Target, the biotin carboxyl carrier protein subunit of a bacterial acetyl-CoA carboxylase: MSKIVAVMAGNVYQILVKPGDQVEAGQNVVVLESMKMEIAITVGSGGTVKEVIVSEGDFVNEGDLLIELE

Starting binder, an antibody Fv: VH: EVQLVESGGGVVQPGGSLRLSCAASGFTFDNLGSHWVRQAPGKGLEWVSVIRGVRGKTYYADSVKGRFSISRDDSKNSLYLQMNSLRTEDTALYYCAKAETFPTDIPGVAIVGMAVWGQGTTVTVSS VL: QSVLTQPPSASGTPGQRVTISCSGSSSNIGRYRVNWYQQLPGTAPKLLIYSNNYRPSGVPDRFSGSKSGTSASLAISGLQSEDEADYYCAAREGRTDLVFGGGTKLTVL

A model of the two together, with the target as the first chain:
Amino acid sequence: MSKIVAVMAGNVYQILVKPGDQVEAGQNVVVLESMKMEIAITVGSGGTVKEVIVSEGDFVNEGDLLIELE
Amino acid sequence: EVQLVESGGGVVQPGGSLRLSCAASGFTFDNLGSHWVRQAPGKGLEWVSVIRGVRGKTYYADSVKGRFSISRDDSKNSLYLQMNSLRTEDTALYYCAKAETFPTDIPGVAIVGMAVWGQGTTVTVSS
Amino acid sequence: QSVLTQPPSASGTPGQRVTISCSGSSSNIGRYRVNWYQQLPGTAPKLLIYSNNYRPSGVPDRFSGSKSGTSASLAISGLQSEDEADYYCAAREGRTDLVFGGGTKLTVL
């Protein structure tokens, strides 16, 4: 089971996937607002979304869990 | 070839309605953000609306709020703008535009930008 | 009235450097990144600069962008006749809105 984490601190601006979705390597899954930029977080390897840990508007730190894959 | 093609424009009287369509080919609409942007004759660009995110949240410029409705149909790979209670000030060329990501030097990080535009469809609201 | 202020026109001769300013406020350019669009006559806008100073693939390096405080600037060096176009800055305004500058018509003399 794989974990997708924030690569930098920011606010969750968009959530692009939901539980049950199939994702492929390189797919955008979350957009963070960080350092006045919209940063898309991509998945490293494919899988099925098990759970989306965060909500739009949440503040996250680098390393915080965003999405869990099955 | 990546392409957006708008249709559904026309001539309509004030108070009328039109539904614009935007068909994508060479890619699929996704959740990053799909926009309508308009340009009145001889004027600049004006953002109109966006649909974004997995829940399909919609946002509108104040000038059209309550009158226009954006939607997306994934089965037809199309974006729509329902325009009601049209005013002469709504006369413009209406563009469909799609957000995309651009690479960075940071692994797992891309920058979002509005990169793909259609050629527009003309809406004229006149008596 | 545009939220972002650009000069309505600019001009230069081939080979020269031209700059186009874009003035905003703390609620847009002061807080968010700036994009620039080029619109050739009779065509759709094209993304020219994203995130203040990055160029998409296919945009020549003679186009450059910068941002300082609540203002942004597009610079065109080595001006060519095909650069004659309208140029727009754009930025977020608040959480949900996007705003454009009024546009600058660039004439190549």

Binder residues carry HC (heavy chain) or LC (light chain) and are numbered sequentially along each chain. All other residues belong to the target. The structures and outcomes here are unverified predictions, computed rather than measured.

The site has two main stretches. HC CDR-H1 and CDR-H2 meet the strand and loop from Tyr13 to Lys18, with Glu56 nearby. HC CDR-H3 pairs its backbone with the strand from Glu38 to Thr42, while the LC sits by Tyr13, Glu33 and Lys36. Each trial is compared with the baseline, the best design so far.

Trial 1. Suppose HC arginine 52 to lysine and HC valine 54 to methionine are introduced together. What happens to binding?

Result: It is predicted to weaken, and the baseline stays. In CDR-H2, HC Arg52 lies against Tyr13 and Gln14 and hydrogen bonds to the Tyr13 backbone. HC Val54 pairs its backbone with Ile15 and nestles against Ile15 through Lys18. The variant cannot be placed reliably on the target, so its contacts are unknown, and either change could be responsible.

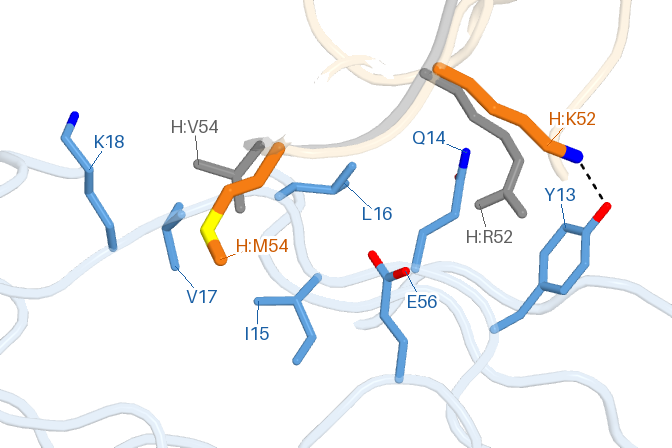
HC arginine 52 to lysine and HC valine 54 to methionine beside Tyr13 through Lys18 and Glu56, with old side chains gray, new ones orange and target residues blue. Dashes in these pictures mark polar contacts in a single prediction; only those that persist from model to model count as bonds in the text.

Trial 2. What happens to binding when the binder carries HC threonine 101 to serine and LC arginine 92 to valine?

Result: Predicted binding deteriorates, and neither change is kept. HC Thr101 in CDR-H3 only grazes Asn28 and Ala40, whereas LC Arg92 in CDR-L3 rests on Tyr13 and forms salt bridges with Glu33 and Glu38. No dependable bound structure emerges. Valine cannot pair with those acids, which makes it the likelier cause, though it is not tested alone.

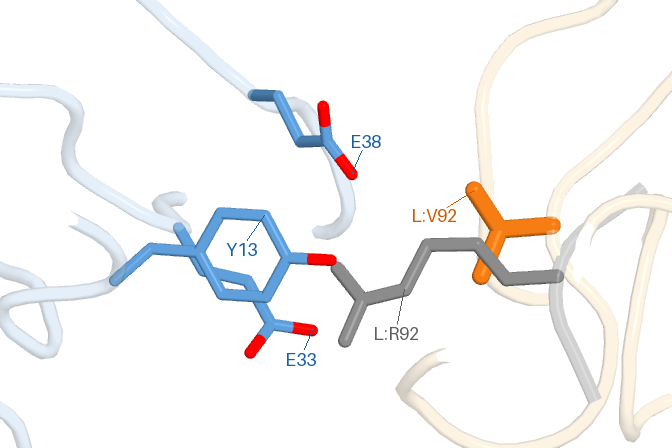
LC arginine 92 to valine, with Tyr13, Glu33 and Glu38.

Trial 3. Can I order HC glycine 108 to aspartate without worrying about losing binding?

Result: Yes, binding is expected to hold about steady, and the baseline stays. HC Gly108 in CDR-H3 makes a backbone hydrogen bond with Thr42. Aspartate loses it and merely brushes Ala40, which suggests that the rest of the strand pairing can hold the loop.

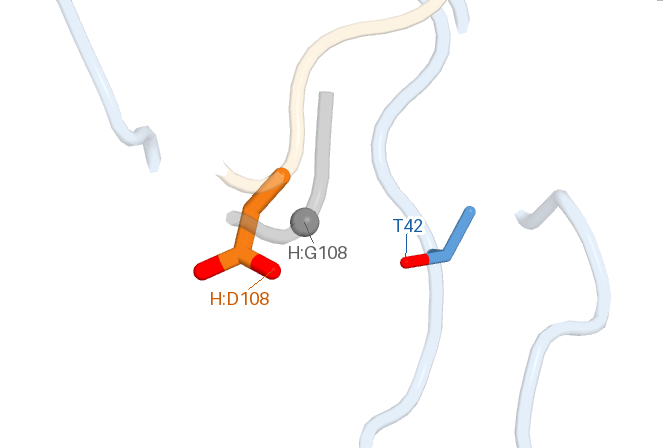
HC glycine 108 to aspartate, with Thr42.

Trial 4. Does the LC arginine 33 to threonine variant bind less well than the baseline?

Result: No, it is predicted to bind better and becomes the baseline. LC Arg33 in CDR-L1 makes only glancing contact with Lys36, itself positively charged. Threonine settles against Met37, as HC Ile111 now does too. A short, neutral side chain plausibly suits this methionine better and removes a like charge from the vicinity of Lys36.

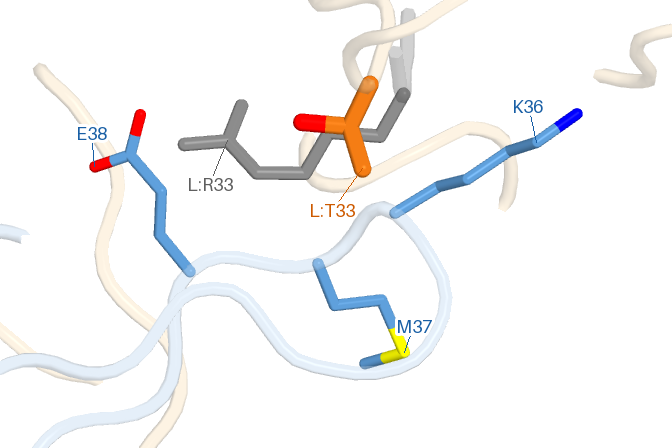
LC arginine 33 to threonine, with Lys36, Met37 and Glu38.

Trial 5. How does predicted affinity respond to HC valine 54 to serine with LC threonine 33 to arginine?

Result: Predicted affinity falls sharply, and both changes are dropped. HC Ser54 keeps the backbone pairing and adds hydrogen bonds to the Ile15 and Val17 backbones, but no longer packs against Ile15 or Lys18. LC Arg33 lies against Lys36 and Met37. Restoring that arginine undoes the previous gain, and the lost nonpolar contact at HC position 54 may add to the cost.

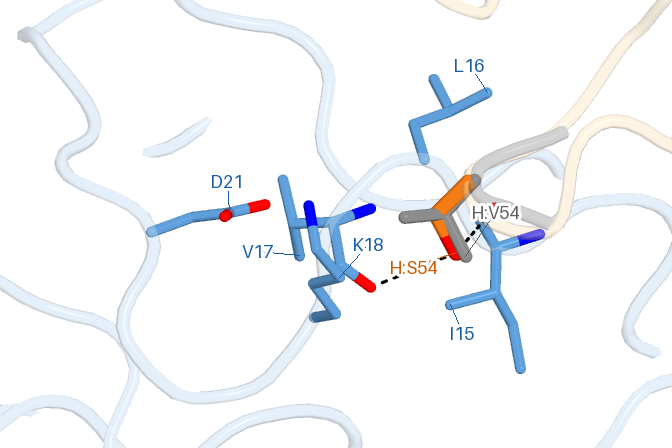
HC valine 54 to serine, with Ile15 through Lys18 and Asp21.

Trial 6. Is binding preserved, improved or reduced following HC valine 54 to leucine?

Result: It is greatly reduced in the prediction, so valine stays. The model finds no convincing placement for the variant. Leucine is also nonpolar, but it is longer and branches farther from the backbone. The surface from Ile15 to Lys18 seems to need valine's compact shape, a reading consistent with the serine and methionine variants.

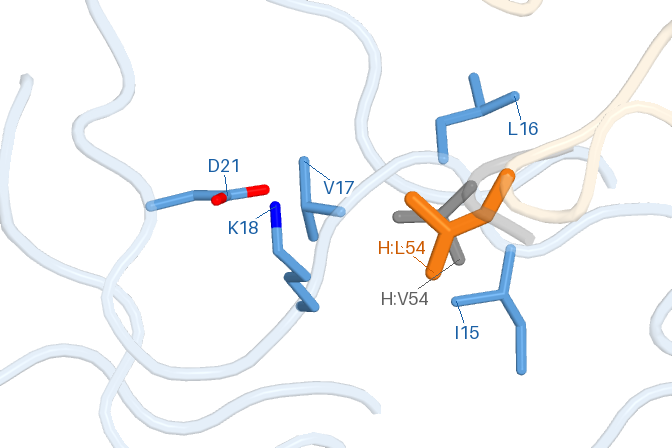
HC valine 54 to leucine, with Ile15 through Lys18 and Asp21.

Trial 7. Suppose HC arginine 52 to proline is introduced. What happens to binding?

Result: It is predicted to weaken greatly, and the baseline stands. In this baseline, HC Arg52 forms a salt bridge with Glu56 as well as contacting Tyr13 and Gln14. The proline variant has no reliable bound arrangement. Proline lacks arginine's reach and charge, and its ring may also distort CDR-H2.

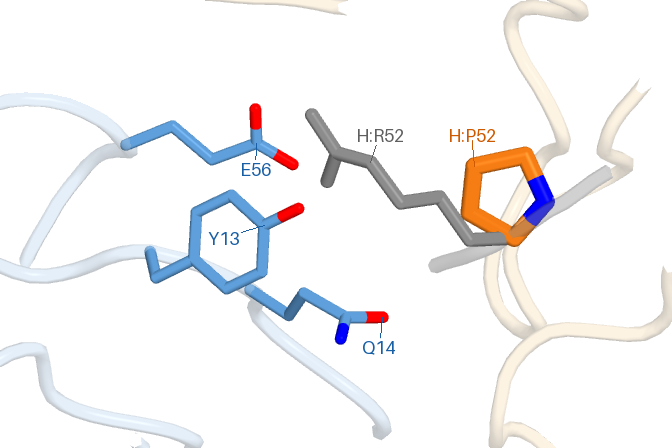
HC arginine 52 to proline, laid onto the earlier design's pose, with Tyr13, Gln14 and Glu56.

Trial 8. What happens to binding when the binder carries LC arginine 95 to serine?

Result: Predicted binding stays about level, and the change is not adopted. LC Arg95 in CDR-L3 only skims Val12, Tyr13, Glu33 and Gly57, and serine skims Tyr13 alone. HC Ile111 loses its packing with Met37, and HC Val112 with Val31, at no evident cost. This arginine's side chain appears to contribute little.

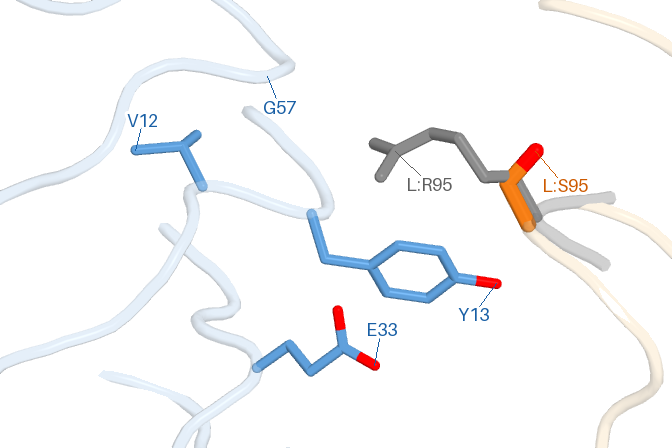
LC arginine 95 to serine, with Val12, Tyr13, Glu33 and Gly57.

Trial 9. Can I order HC valine 109 to threonine without worrying about losing binding?

Result: Yes, binding is expected to stay much the same, so the baseline remains. HC Val109 in CDR-H3 sits against Val7, Met8 and Ile39, and threonine keeps all but Met8. Elsewhere, the HC Gly53 backbone gains a hydrogen bond to Gln14, while HC Ile111 leaves Met37. Threonine's similar shape probably lets this nonpolar patch tolerate its hydroxyl.

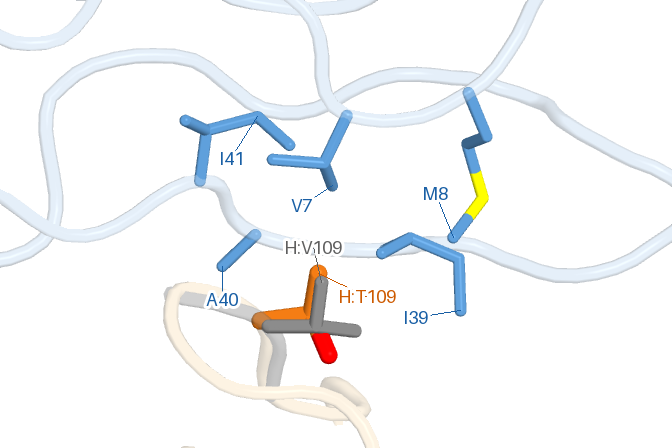
HC valine 109 to threonine, with Val7, Met8, Ile39, Ala40 and Ile41.

Trial 10. Does the variant with HC glycine 108 to leucine and LC arginine 92 to lysine bind less well than the baseline?

Result: Yes, it is predicted to bind far less well and is set aside. HC Leu108 keeps the backbone bond with Thr42 and adds contact with Gly44. LC Lys92 retains arginine's contacts with Tyr13, Glu33 and Glu38. The LC Arg95 backbone gains a bond to Tyr13, and HC Ile111 loses Met37. These contacts do not explain so large a drop.

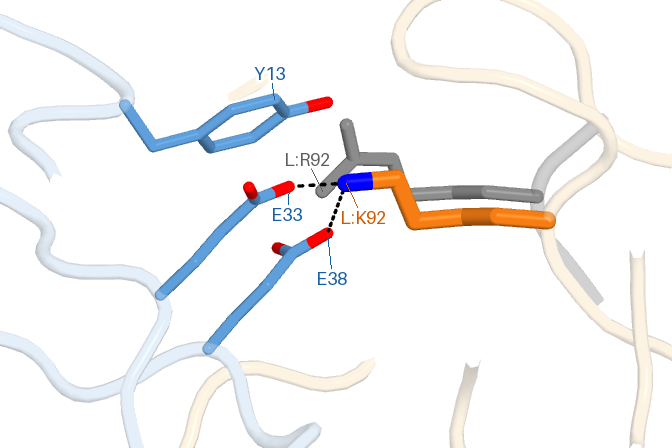
LC arginine 92 to lysine, with Tyr13, Glu33 and Glu38.

Trial 11. How does predicted affinity respond to LC tyrosine 32 to serine?

Result: Predicted affinity rises, giving a new baseline. LC Tyr32 in CDR-L1 brushes Glu33 and Lys36, and serine brushes only Lys36. The Tyr13 backbone loses its hydrogen bond from HC Arg52, while the LC Arg95 backbone gains one to Tyr13. Removing a bulky, little-used ring may let the loops settle, but the contacts offer no clear explanation.

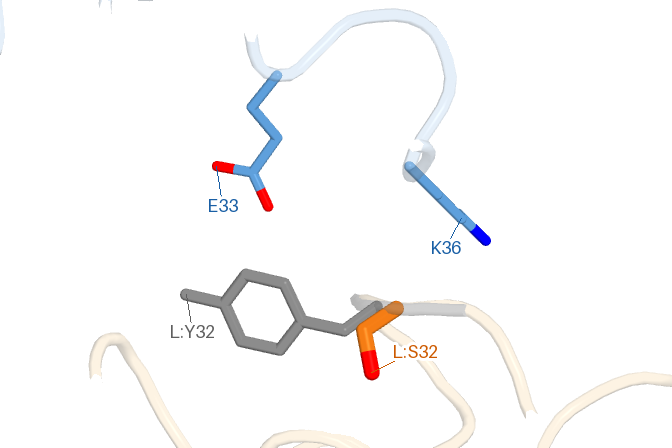
LC tyrosine 32 to serine, with Glu33 and Lys36.

Trial 12. Is binding preserved, improved or reduced following HC glycine 53 to serine and LC threonine 33 to leucine?

Result: Predicted binding is reduced, and the pair is not kept. HC Gly53 in CDR-H2 lightly touches Gln14 through Leu16, whereas serine hydrogen bonds to Glu56. LC Leu33 extends threonine's Met37 contact to Glu38. HC Arg52 regains its bond to Tyr13, and HC Lys57 comes against Glu56. Added contacts do not account for a loss, though leucine may be too bulky here.

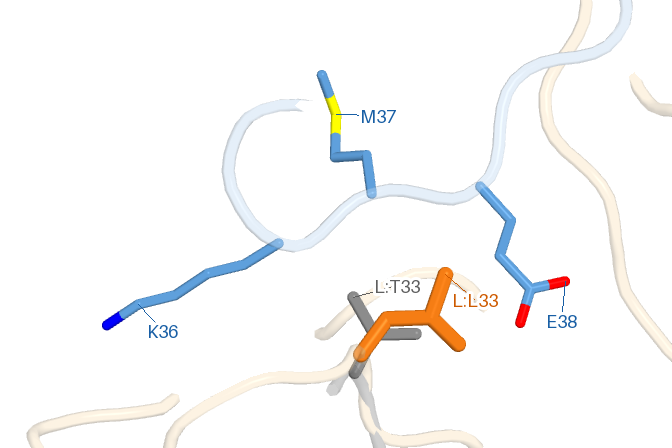
LC threonine 33 to leucine, with Lys36, Met37 and Glu38.

Trial 13. Suppose HC glycine 53 to arginine and LC arginine 92 to lysine are introduced together. What happens to binding?

Result: It is predicted to weaken greatly, and the baseline holds. The bound structure is too uncertain to read. Arginine may crowd Gln14 through Leu16, where glycine takes little room. LC Lys92 also features in the large drop of trial 10, hinting that charge alone cannot replace arginine's broad guanidinium group, but neither trial isolates it.

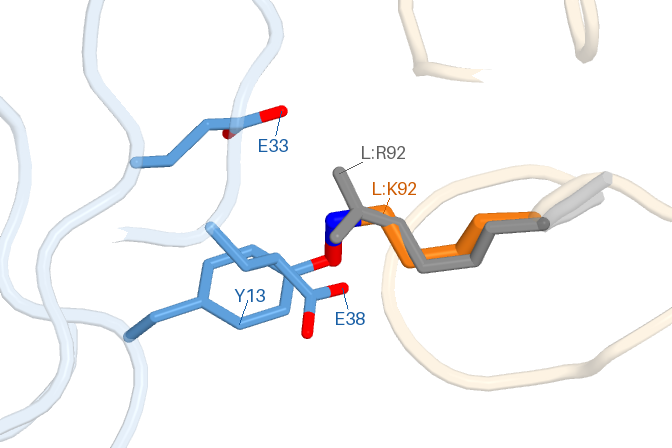
LC arginine 92 to lysine, with Tyr13, Glu33 and Glu38.

Trial 14. What happens to binding when the binder carries LC serine 32 to glutamate?

Result: Predicted binding deteriorates sharply, so serine stays. In place of serine's light contact with Lys36, glutamate puts a negative charge close to Glu33. LC Arg92 gains a hydrogen bond to Tyr13 and LC Arg95 a salt bridge with Glu33, but repulsion between the acids probably outweighs these gains.

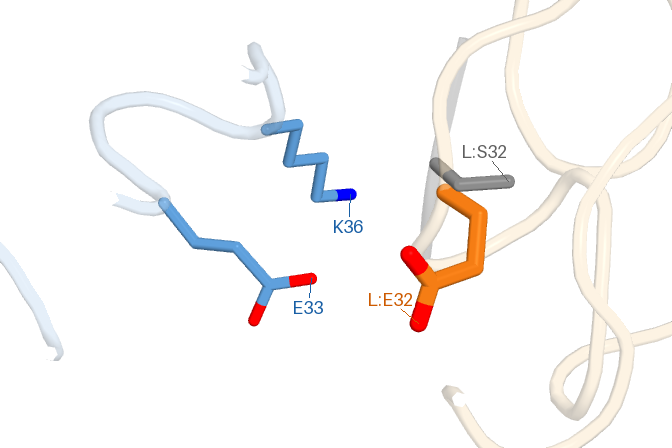
LC serine 32 to glutamate, with Glu33 and Lys36.

Trial 15. Can I order HC glycine 53 to serine with LC aspartate 97 to histidine without worrying about losing binding?

Result: Yes, binding is expected to improve, and both changes join the baseline. HC Ser53 again hydrogen bonds to Glu56, with HC Lys57 packed against the same glutamate, and the HC Asn31 backbone gains a bond to Gln14. LC position 97 in CDR-L3 has no lasting target contact before or after. Serine offers the visible explanation, which would implicate the leucine in trial 12, but removing aspartate's charge could also help.

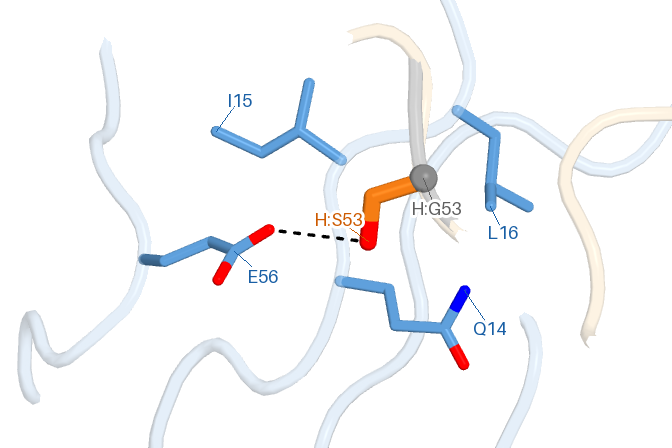
HC glycine 53 to serine, with Gln14, Ile15, Leu16 and Glu56.

The best design overall carries HC glycine 53 to serine, LC tyrosine 32 to serine, LC arginine 33 to threonine and LC aspartate 97 to histidine. It is predicted to bind far better than the start, and its interface is modelled with confidence.

Final binder: VH: EVQLVESGGGVVQPGGSLRLSCAASGFTFDNLGSHWVRQAPGKGLEWVSVIRSVRGKTYYADSVKGRFSISRDDSKNSLYLQMNSLRTEDTALYYCAKAETFPTDIPGVAIVGMAVWGQGTTVTVSS VL: QSVLTQPPSASGTPGQRVTISCSGSSSNIGRSTVNWYQQLPGTAPKLLIYSNNYRPSGVPDRFSGSKSGTSASLAISGLQSEDEADYYCAAREGRTHLVFGGGTKLTVL

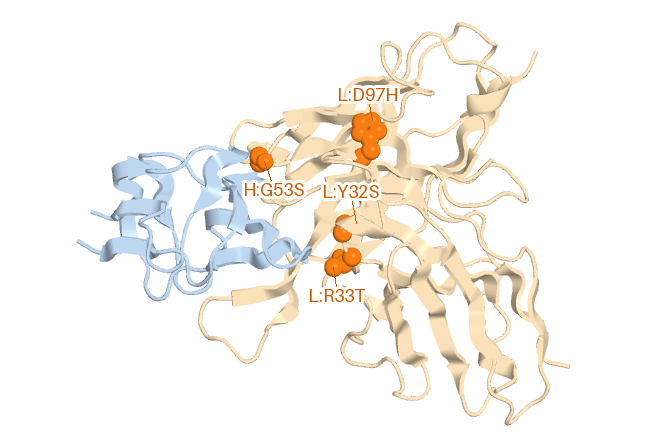
The whole final complex, with the target pale blue, the binder pale orange and the side chains that differ from the start as orange spheres.

For this target, the predictions favor a binder that pairs backbones along both stretches: HC Val54 with Ile15, and HC Gly108, HC Ala110 and HC Val112 with Thr42, Ala40 and Glu38. They favor compact valine at HC position 54, with HC Asn31 and HC Leu32 covering Leu16. Around Glu56 they favor a small hydrogen bond donor at HC position 53, alongside HC Arg52 and HC Lys57. On the LC, they favor arginine at 92 for Tyr13, Glu33 and Glu38, and small, neutral side chains at 32 and 33, near Lys36 and Met37. Aspartate at HC position 108, threonine at HC position 109 and serine at LC position 95 are each tolerated.

The predictions weigh most clearly against leucine at HC position 54, proline at HC position 52, glutamate at LC position 32 and arginine at LC position 33. Less certainly, since these changes appear only in pairs, they discourage replacing LC Arg92 or putting a large side chain at HC position 53.